Side-chain recognition between a minibinder and the S1 motif domain of bS1

The target is an S1 motif domain from small ribosomal subunit protein bS1 of Staphylococcus aureus. The binding site spans a face of beta strands and the adjoining loop and helical segments, where aromatic and aliphatic side chains lie among charged and polar ones.

Target sequence: NDVIEGVVVRLANFGAFVEIAPGVQGLVHISEIAHKHIGTPGEVLEPGQQVNVKILGIDEENERVSLSIK

The binder is a helical miniprotein of 78 residues, with this starting sequence: SPEERAAARARAIKTYQNAAVIYIEMEAGRPLSKREVRRVKARVKRRARRKGGPHPSDEVLDEVVEEVAREVLEELAQ

Structure prediction before any mutation:
């Protein structure tokens, strides 16, 4: 499993956008932020926070990256 | 400038199209087909322009992703 450093850039009710390289963002779905049930990402994350993420999937053609913090 | 705004809009819409696909795949527990992905992306773009004009805010885009994902997930469950 690939684990990399990223920075939280935005929070939404459905998850967190994380920049993993200059100009490259992925999404951490809310179910992948913590093992515990949380209502919103802001309960455990803040914009600007450095996190370690696991890459769940990459679609290079569409530049779509799915990430997990769990 | 108009050029900078157009580029930022293109990046934002693409980012949120991708977010919607990821959200739906995680909730449905399976990858979407190419056809399903195209439908989701098109709906996100159309809805974003309708709600937010040529330069939708991040808040509008958040709402669009939530709305489109809910609609598509319901359709997939049928």
């Amino acid at each position: 499993n690939d684990v990399i450093e990223g920075v939280v850039v935005r929070l939404a009710n459905f998850g967190a956008f994380v920049e993993i390289a200059p100009g490259v963002q992925g999404l951490v779905h809310i179910s992948e932020i913590a093992h515990k049930h949380i209502g919103t990402p802001g309960e455990v994350l803040e914009p600007g926070q450095q996190v370690n993420v696991k890459i769940l999937g990459i679609d290079e053609e569409n530049e779509r990256v799915s990430l997990s913090i769990k | 400038s108009p050029e900078e705004r157009a580029a930022a809009r293109a990046r934002a819409i693409k980012t949120y199209q991708n977010a919607a696909v990821i959200y739906i795949e995680m909730e449905a527990g399976r990858p979407l087909s190419k056809r399903e992905v195209r439908r989701v992306k098109a709906r996100v773009k159309r809805r974003a322009r309708r709600k937010g004009g040529p330069h939708p805010s991040d808040e509008v885009l958040d709402e669009v992703v939530e709305e489109v994902a809910r609609e598509v997930l319901e359709e997939l469950a049928q």

The binder's first helix runs across target Phe14, Phe17, Leu27, His29 and Arg64. Its second helix reaches target Asn62, and its third lies beside target Arg10, Asn13 and Phe14. All structures and outcomes here are computed predictions, with no affinity measurements behind them.

The first variant, Val65Trp, underperforms the starting design in silico by a wide margin. In the binder's third helix, valine rests against target Phe14, whereas tryptophan also reaches Ala12, Phe17 and Leu27. The large indole probably crowds the interface despite touching more of the target. Val65 is retained.

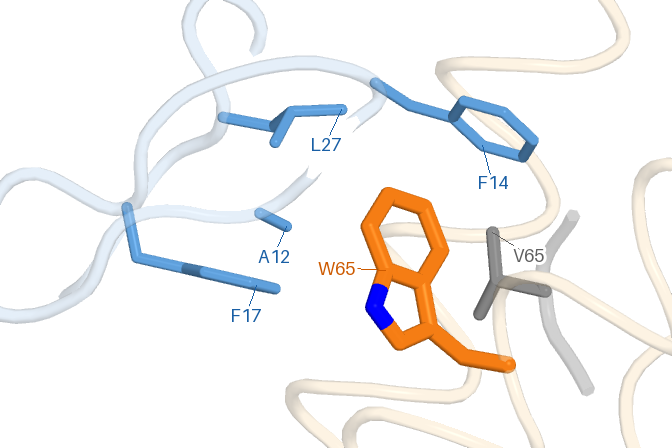
Val65Trp, with the old side chain in gray, the new one in orange, and target Ala12, Phe14, Phe17 and Leu27 in blue. The close-ups each come from a single predicted structure, whose polar contacts are dashed; only those that persist from model to model count as bonds in the text.

Tyr23Val, in the first helix, outperforms the starting design in silico. Both side chains lie against target Phe14 and His29, so the contacts alone do not explain the gain. A compact hydrophobic group may simply fit beside these two rings more easily than a bulky phenol. This variant becomes the best design so far.

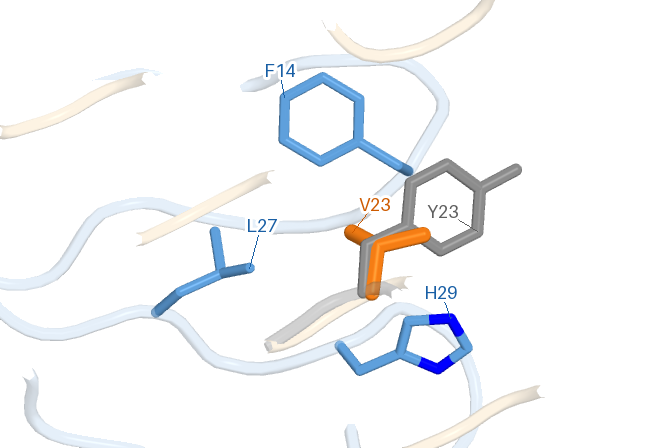
Tyr23Val beside target Phe14, Leu27 and His29.

Adding Thr15Leu gives a variant that outperforms the Tyr23Val design in silico. Threonine at this first-helix position meets target Phe17; leucine keeps that contact and extends to Gln25, while binder Tyr16 gains contact with target Phe14. A longer, nonpolar side chain plausibly covers the aromatic surface better, and leucine also suits a helix. Both changes are carried forward.

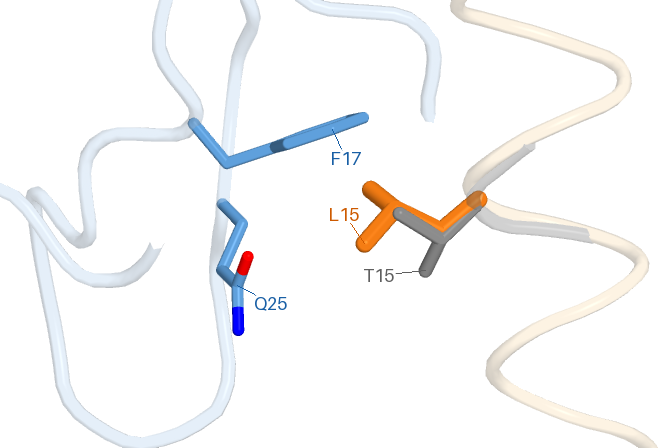
Thr15Leu with target Phe17 and Gln25.

At the neighboring position, Tyr16Leu underperforms the best design so far in silico. Tyrosine forms a hydrogen bond to target Arg10 and sits against Phe14 and Phe17, while leucine only grazes Arg10. New contacts from binder Asp62 and Glu66 apparently cannot make up for the missing ring and its polar group, and Tyr16 stays.

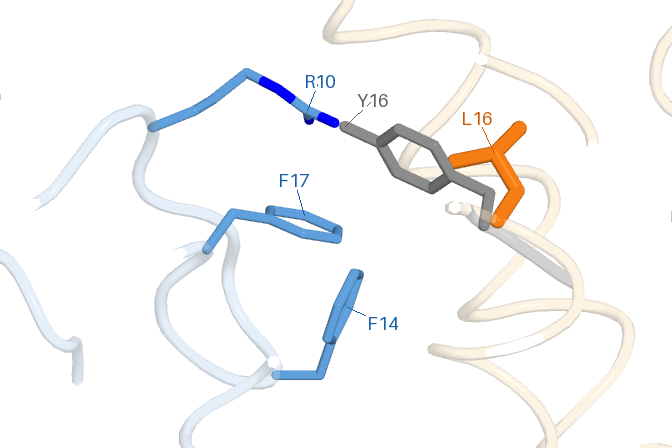
Tyr16Leu near target Arg10, Phe14 and Phe17.

Asp62Gly, in the third helix, leaves predicted performance about the same and is not adopted. The salt bridge to target Arg10 disappears, and glycine makes only marginal contact with Phe14. Binder Tyr16 also loses its hydrogen bond to target Arg10, which suggests that neither polar link is essential.

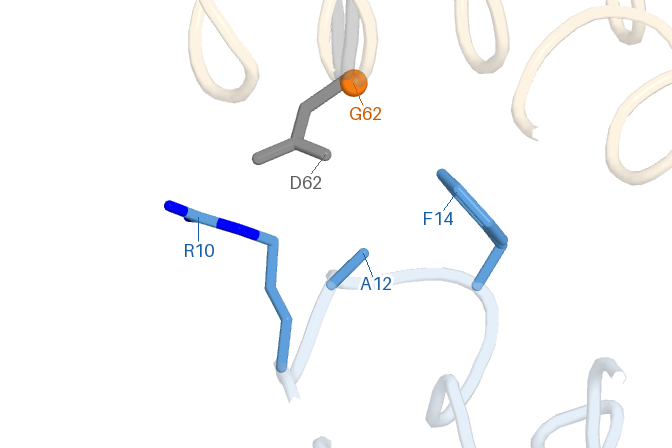
Asp62Gly with target Arg10, Ala12 and Phe14.

The Met26Arg variant is on a par with the best design so far in silico. Methionine in the first helix touches target His29 and Glu32; arginine keeps the former contact and forms a salt bridge with the latter. The cost of taking water away from the charges may offset their attraction. Met26 remains.

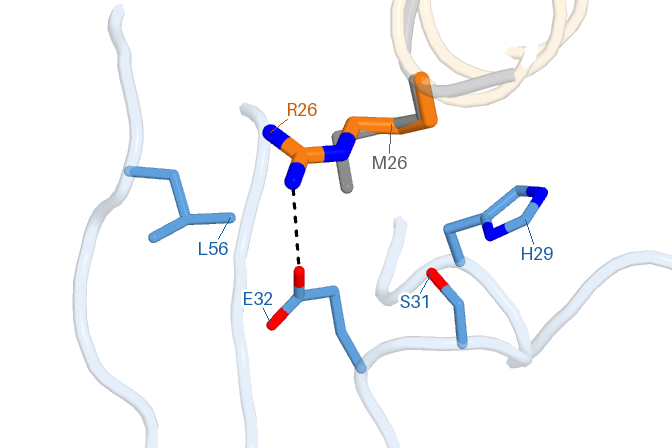
Met26Arg among target His29, Ser31, Glu32 and Leu56.

Glu59Gln makes no appreciable difference to the prediction and is set aside. Both glutamate and glutamine at this third-helix position only brush target Arg10, so removing the charge has little interaction to disturb.

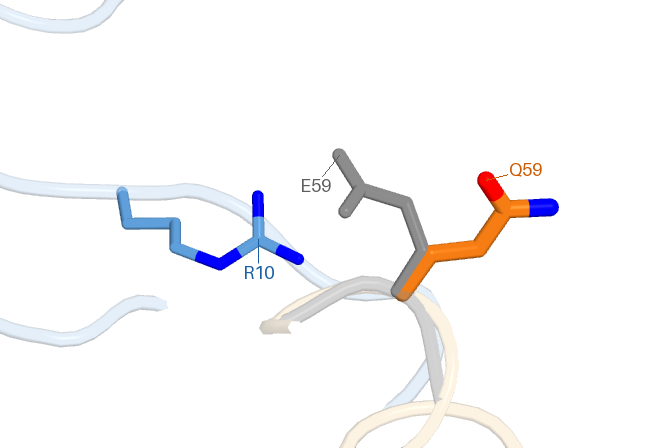
Glu59Gln near target Arg10.

With Asp62Ala, the binder roughly matches the best design so far in silico. Alanine gives up the salt bridge to target Arg10 for faint contact with Ala12 and Phe14, and binder Glu66 settles against target Asn13 and Phe14. As with glycine, the charge appears dispensable, but the change offers no advantage and is not kept.

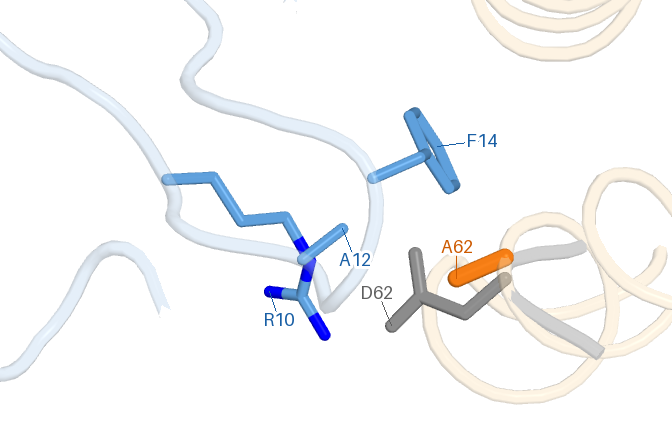
Asp62Ala beside target Arg10, Ala12 and Phe14.

Ala19Leu underperforms severely in silico. Alanine sits in the middle of the first helix's binding face, with its methyl group against target Phe17. The leucine variant cannot be placed reliably on the target, so its contacts are unknown. A reasonable inference is that the larger side chain keeps the helix from seating, and Ala19 is retained.

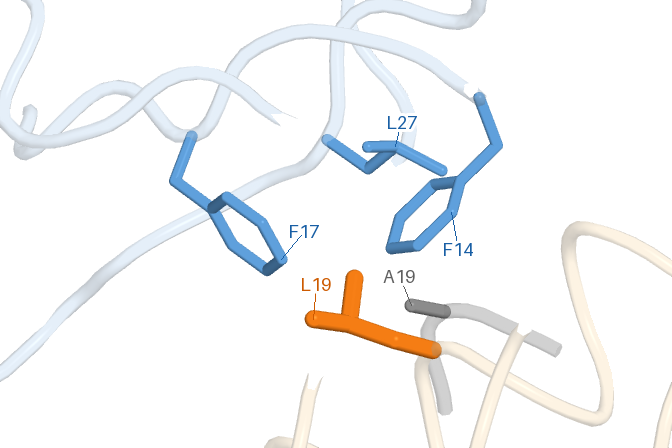
Ala19Leu with target Phe14, Phe17 and Leu27.

The charge reversal Glu27Arg has little computed effect. Glutamate in the first helix lies against target His29 and forms a hydrogen bond with it, whereas arginine hardly reaches the ring. That bond seems to contribute little on balance, and the change is not carried forward.

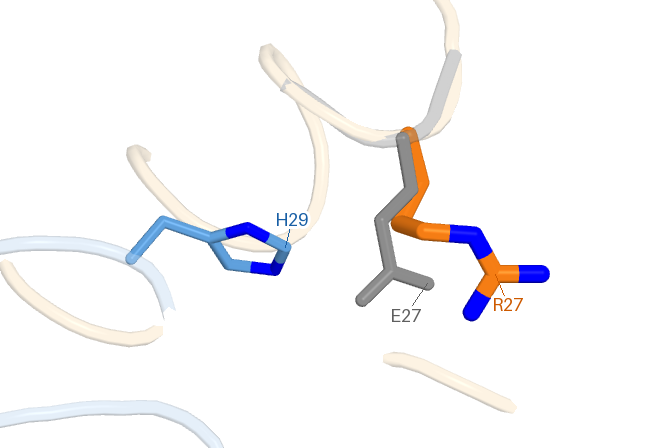
Glu27Arg next to target His29.

Asp62Ser comes out level with the best design so far in silico. Serine loses the salt bridge to target Arg10 and only skims Ala12 and Phe14. Since glycine, alanine and serine all serve about as well as aspartate, this ion pair probably adds little. The design keeps Asp62.

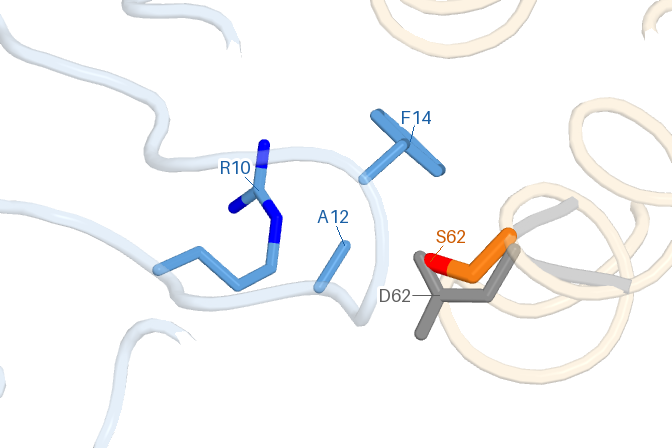
Asp62Ser near target Arg10, Ala12 and Phe14.

Val21Asp neither outperforms nor underperforms the best design so far in silico. Valine in the first helix leans on target Arg64. Aspartate preserves that contact and adds a salt bridge, and binder Glu25 pairs with the same arginine. Competition from water, or aspartate's poor fit to a helix, may cancel the benefit, and Val21 stays.

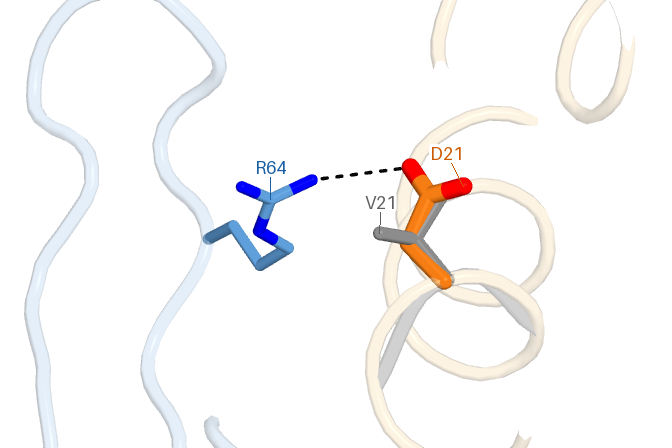
Val21Asp beside target Arg64.

In the second helix, Lys41Met is about neutral in the prediction. A hydrogen bond to target Asn62 gives way to simple packing against it, while binder Lys14 trades its contact and salt bridge with target Glu63 for contact with Asn62. This edge of the site seems to accept either arrangement. The change is not adopted.

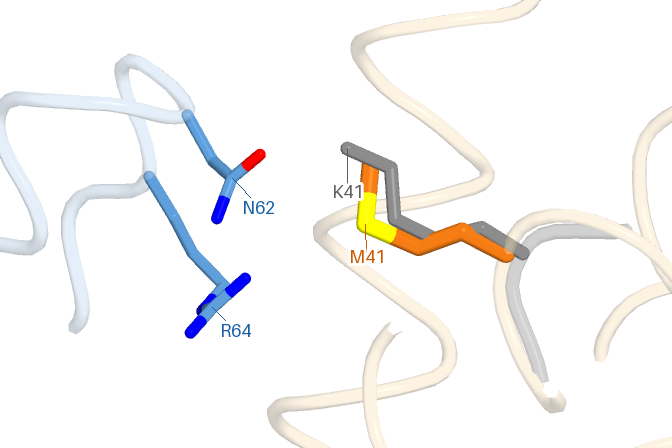
Lys41Met with target Asn62 and Arg64.

Tyr16His performs about as well in silico as the best design so far. Histidine keeps the hydrogen bond to target Arg10 and the contact with Phe17, although it no longer meets Phe14. Set beside the leucine result, this suggests that a flat, polar ring able to reach target Phe17 is what suits the position. Tyrosine is retained.

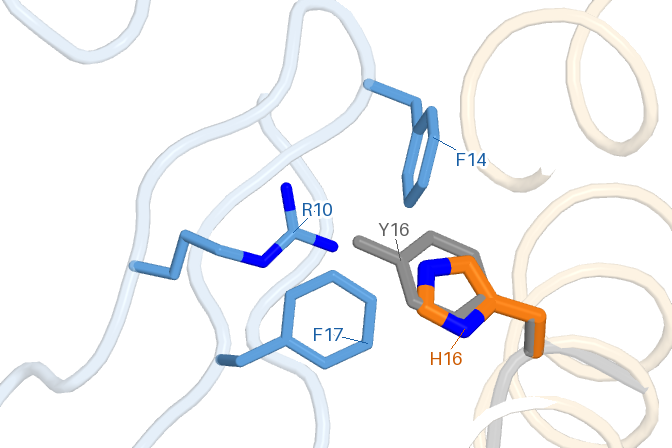
Tyr16His among target Arg10, Phe14 and Phe17.

The Ile22Tyr variant greatly underperforms the best design so far in silico. Isoleucine in the first helix nestles against target Leu27, Arg64 and Ser66. Tyrosine exchanges the Arg64 contact for one with His29 and forms a hydrogen bond to the backbone of target Leu67. Meanwhile, binder Asn18 and Lys41 both lose their hydrogen bonds to target Asn62. The long ring probably levers the binder away from that edge, and Ile22 stays.

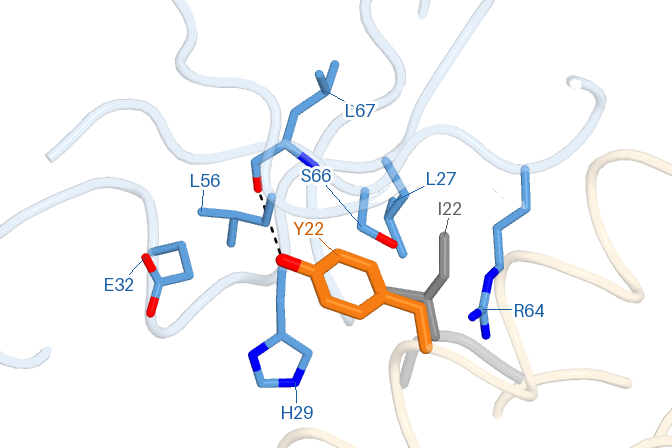
Ile22Tyr with target Leu27, His29, Glu32, Leu56, Arg64, Ser66 and Leu67.

Ala19Val underperforms in silico and is dropped. Where alanine meets only target Phe17, valine also touches Phe14 and Leu27, but binder Lys14 loses its packing against target Glu63, and binder Tyr16 loses contact with target Phe14. The penalty grows from valine to leucine, consistent with a tight space beneath the helix.

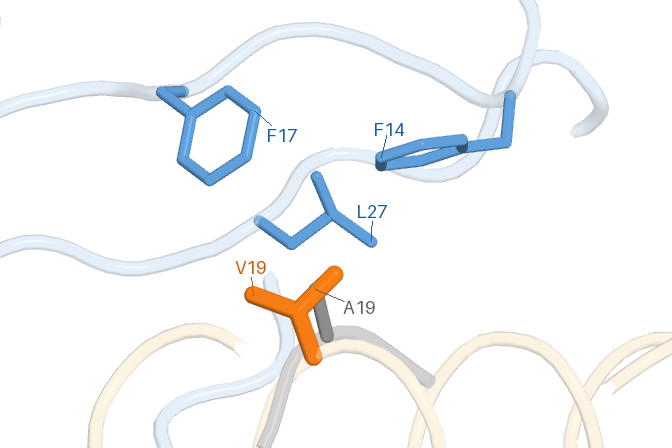
Ala19Val beside target Phe14, Phe17 and Leu27.

Computed performance is essentially unchanged by Glu66Thr. Glutamate in the third helix forms a hydrogen bond to target Asn13, whereas the shorter threonine makes only glancing contact with Phe14. This link to the target's loop appears optional, though Glu66 is left in place.

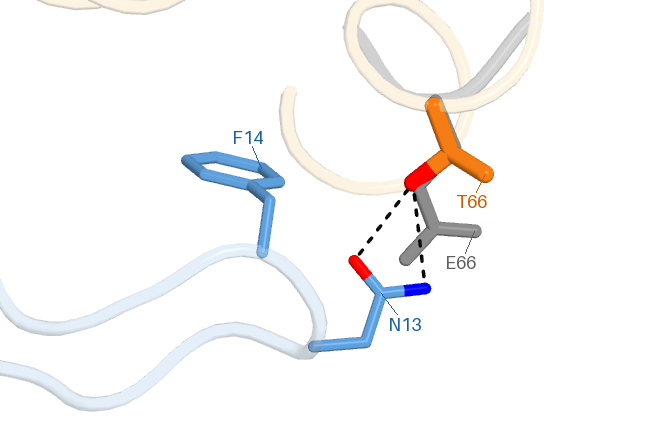
Glu66Thr near target Asn13 and Phe14.

Asp58Pro runs about even with the best design so far in silico and is not taken up. Proline stays against target Arg10 without aspartate's salt bridge, and binder Tyr16 loses contact with target Phe14. The position lies at the start of the third helix, which may explain why proline is tolerated.

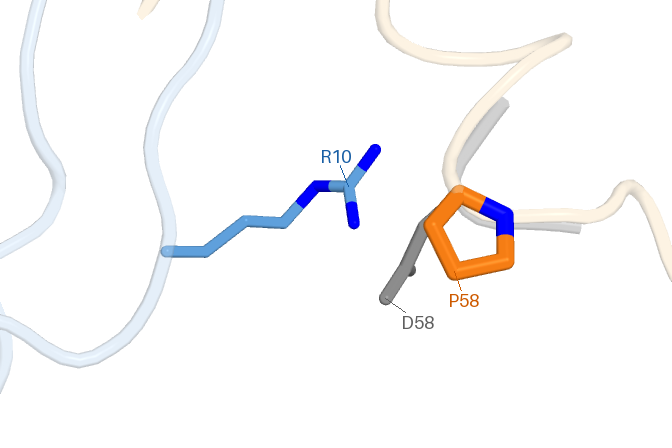
Asp58Pro next to target Arg10.

The best design overall is Thr15Leu/Tyr23Val. It far outperforms the starting design in silico, and its interface is predicted with confidence.

Final sequence: SPEERAAARARAIKLYQNAAVIVIEMEAGRPLSKREVRRVKARVKRRARRKGGPHPSDEVLDEVVEEVAREVLEELAQ

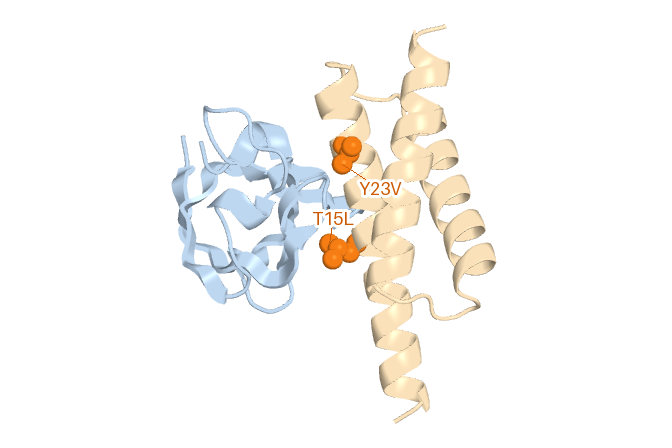
The whole final complex, with the target in pale blue, the binder in pale orange, and the side chains of Thr15Leu/Tyr23Val as orange spheres.

For this target, the predictions favor a first helix whose nonpolar side chains are closely matched in size to the surface. Binder Leu15 covers target Phe17 and Gln25, a small Ala19 sits over target Phe17, Ile22 fits against target Leu27, Arg64 and Ser66, and a compact Val23 meets target Phe14 and His29. Binder position 16 does better with a polar ring, tyrosine or histidine, than with leucine, and Val65 supplies a modest hydrophobic contact with target Phe14 from the third helix. Binder Asn18 forms hydrogen bonds to the backbone of target Asn62 and Glu63, although no variant tests it directly.

The surrounding binder positions 21, 26, 27, 41, 58, 59, 62 and 66 tolerate the changes tried, and adding or removing a salt bridge there has little effect on predicted binding. The main thing to avoid is extra bulk at binder positions 19, 22 and 65, where larger side chains underperform in silico even when they reach more of the target.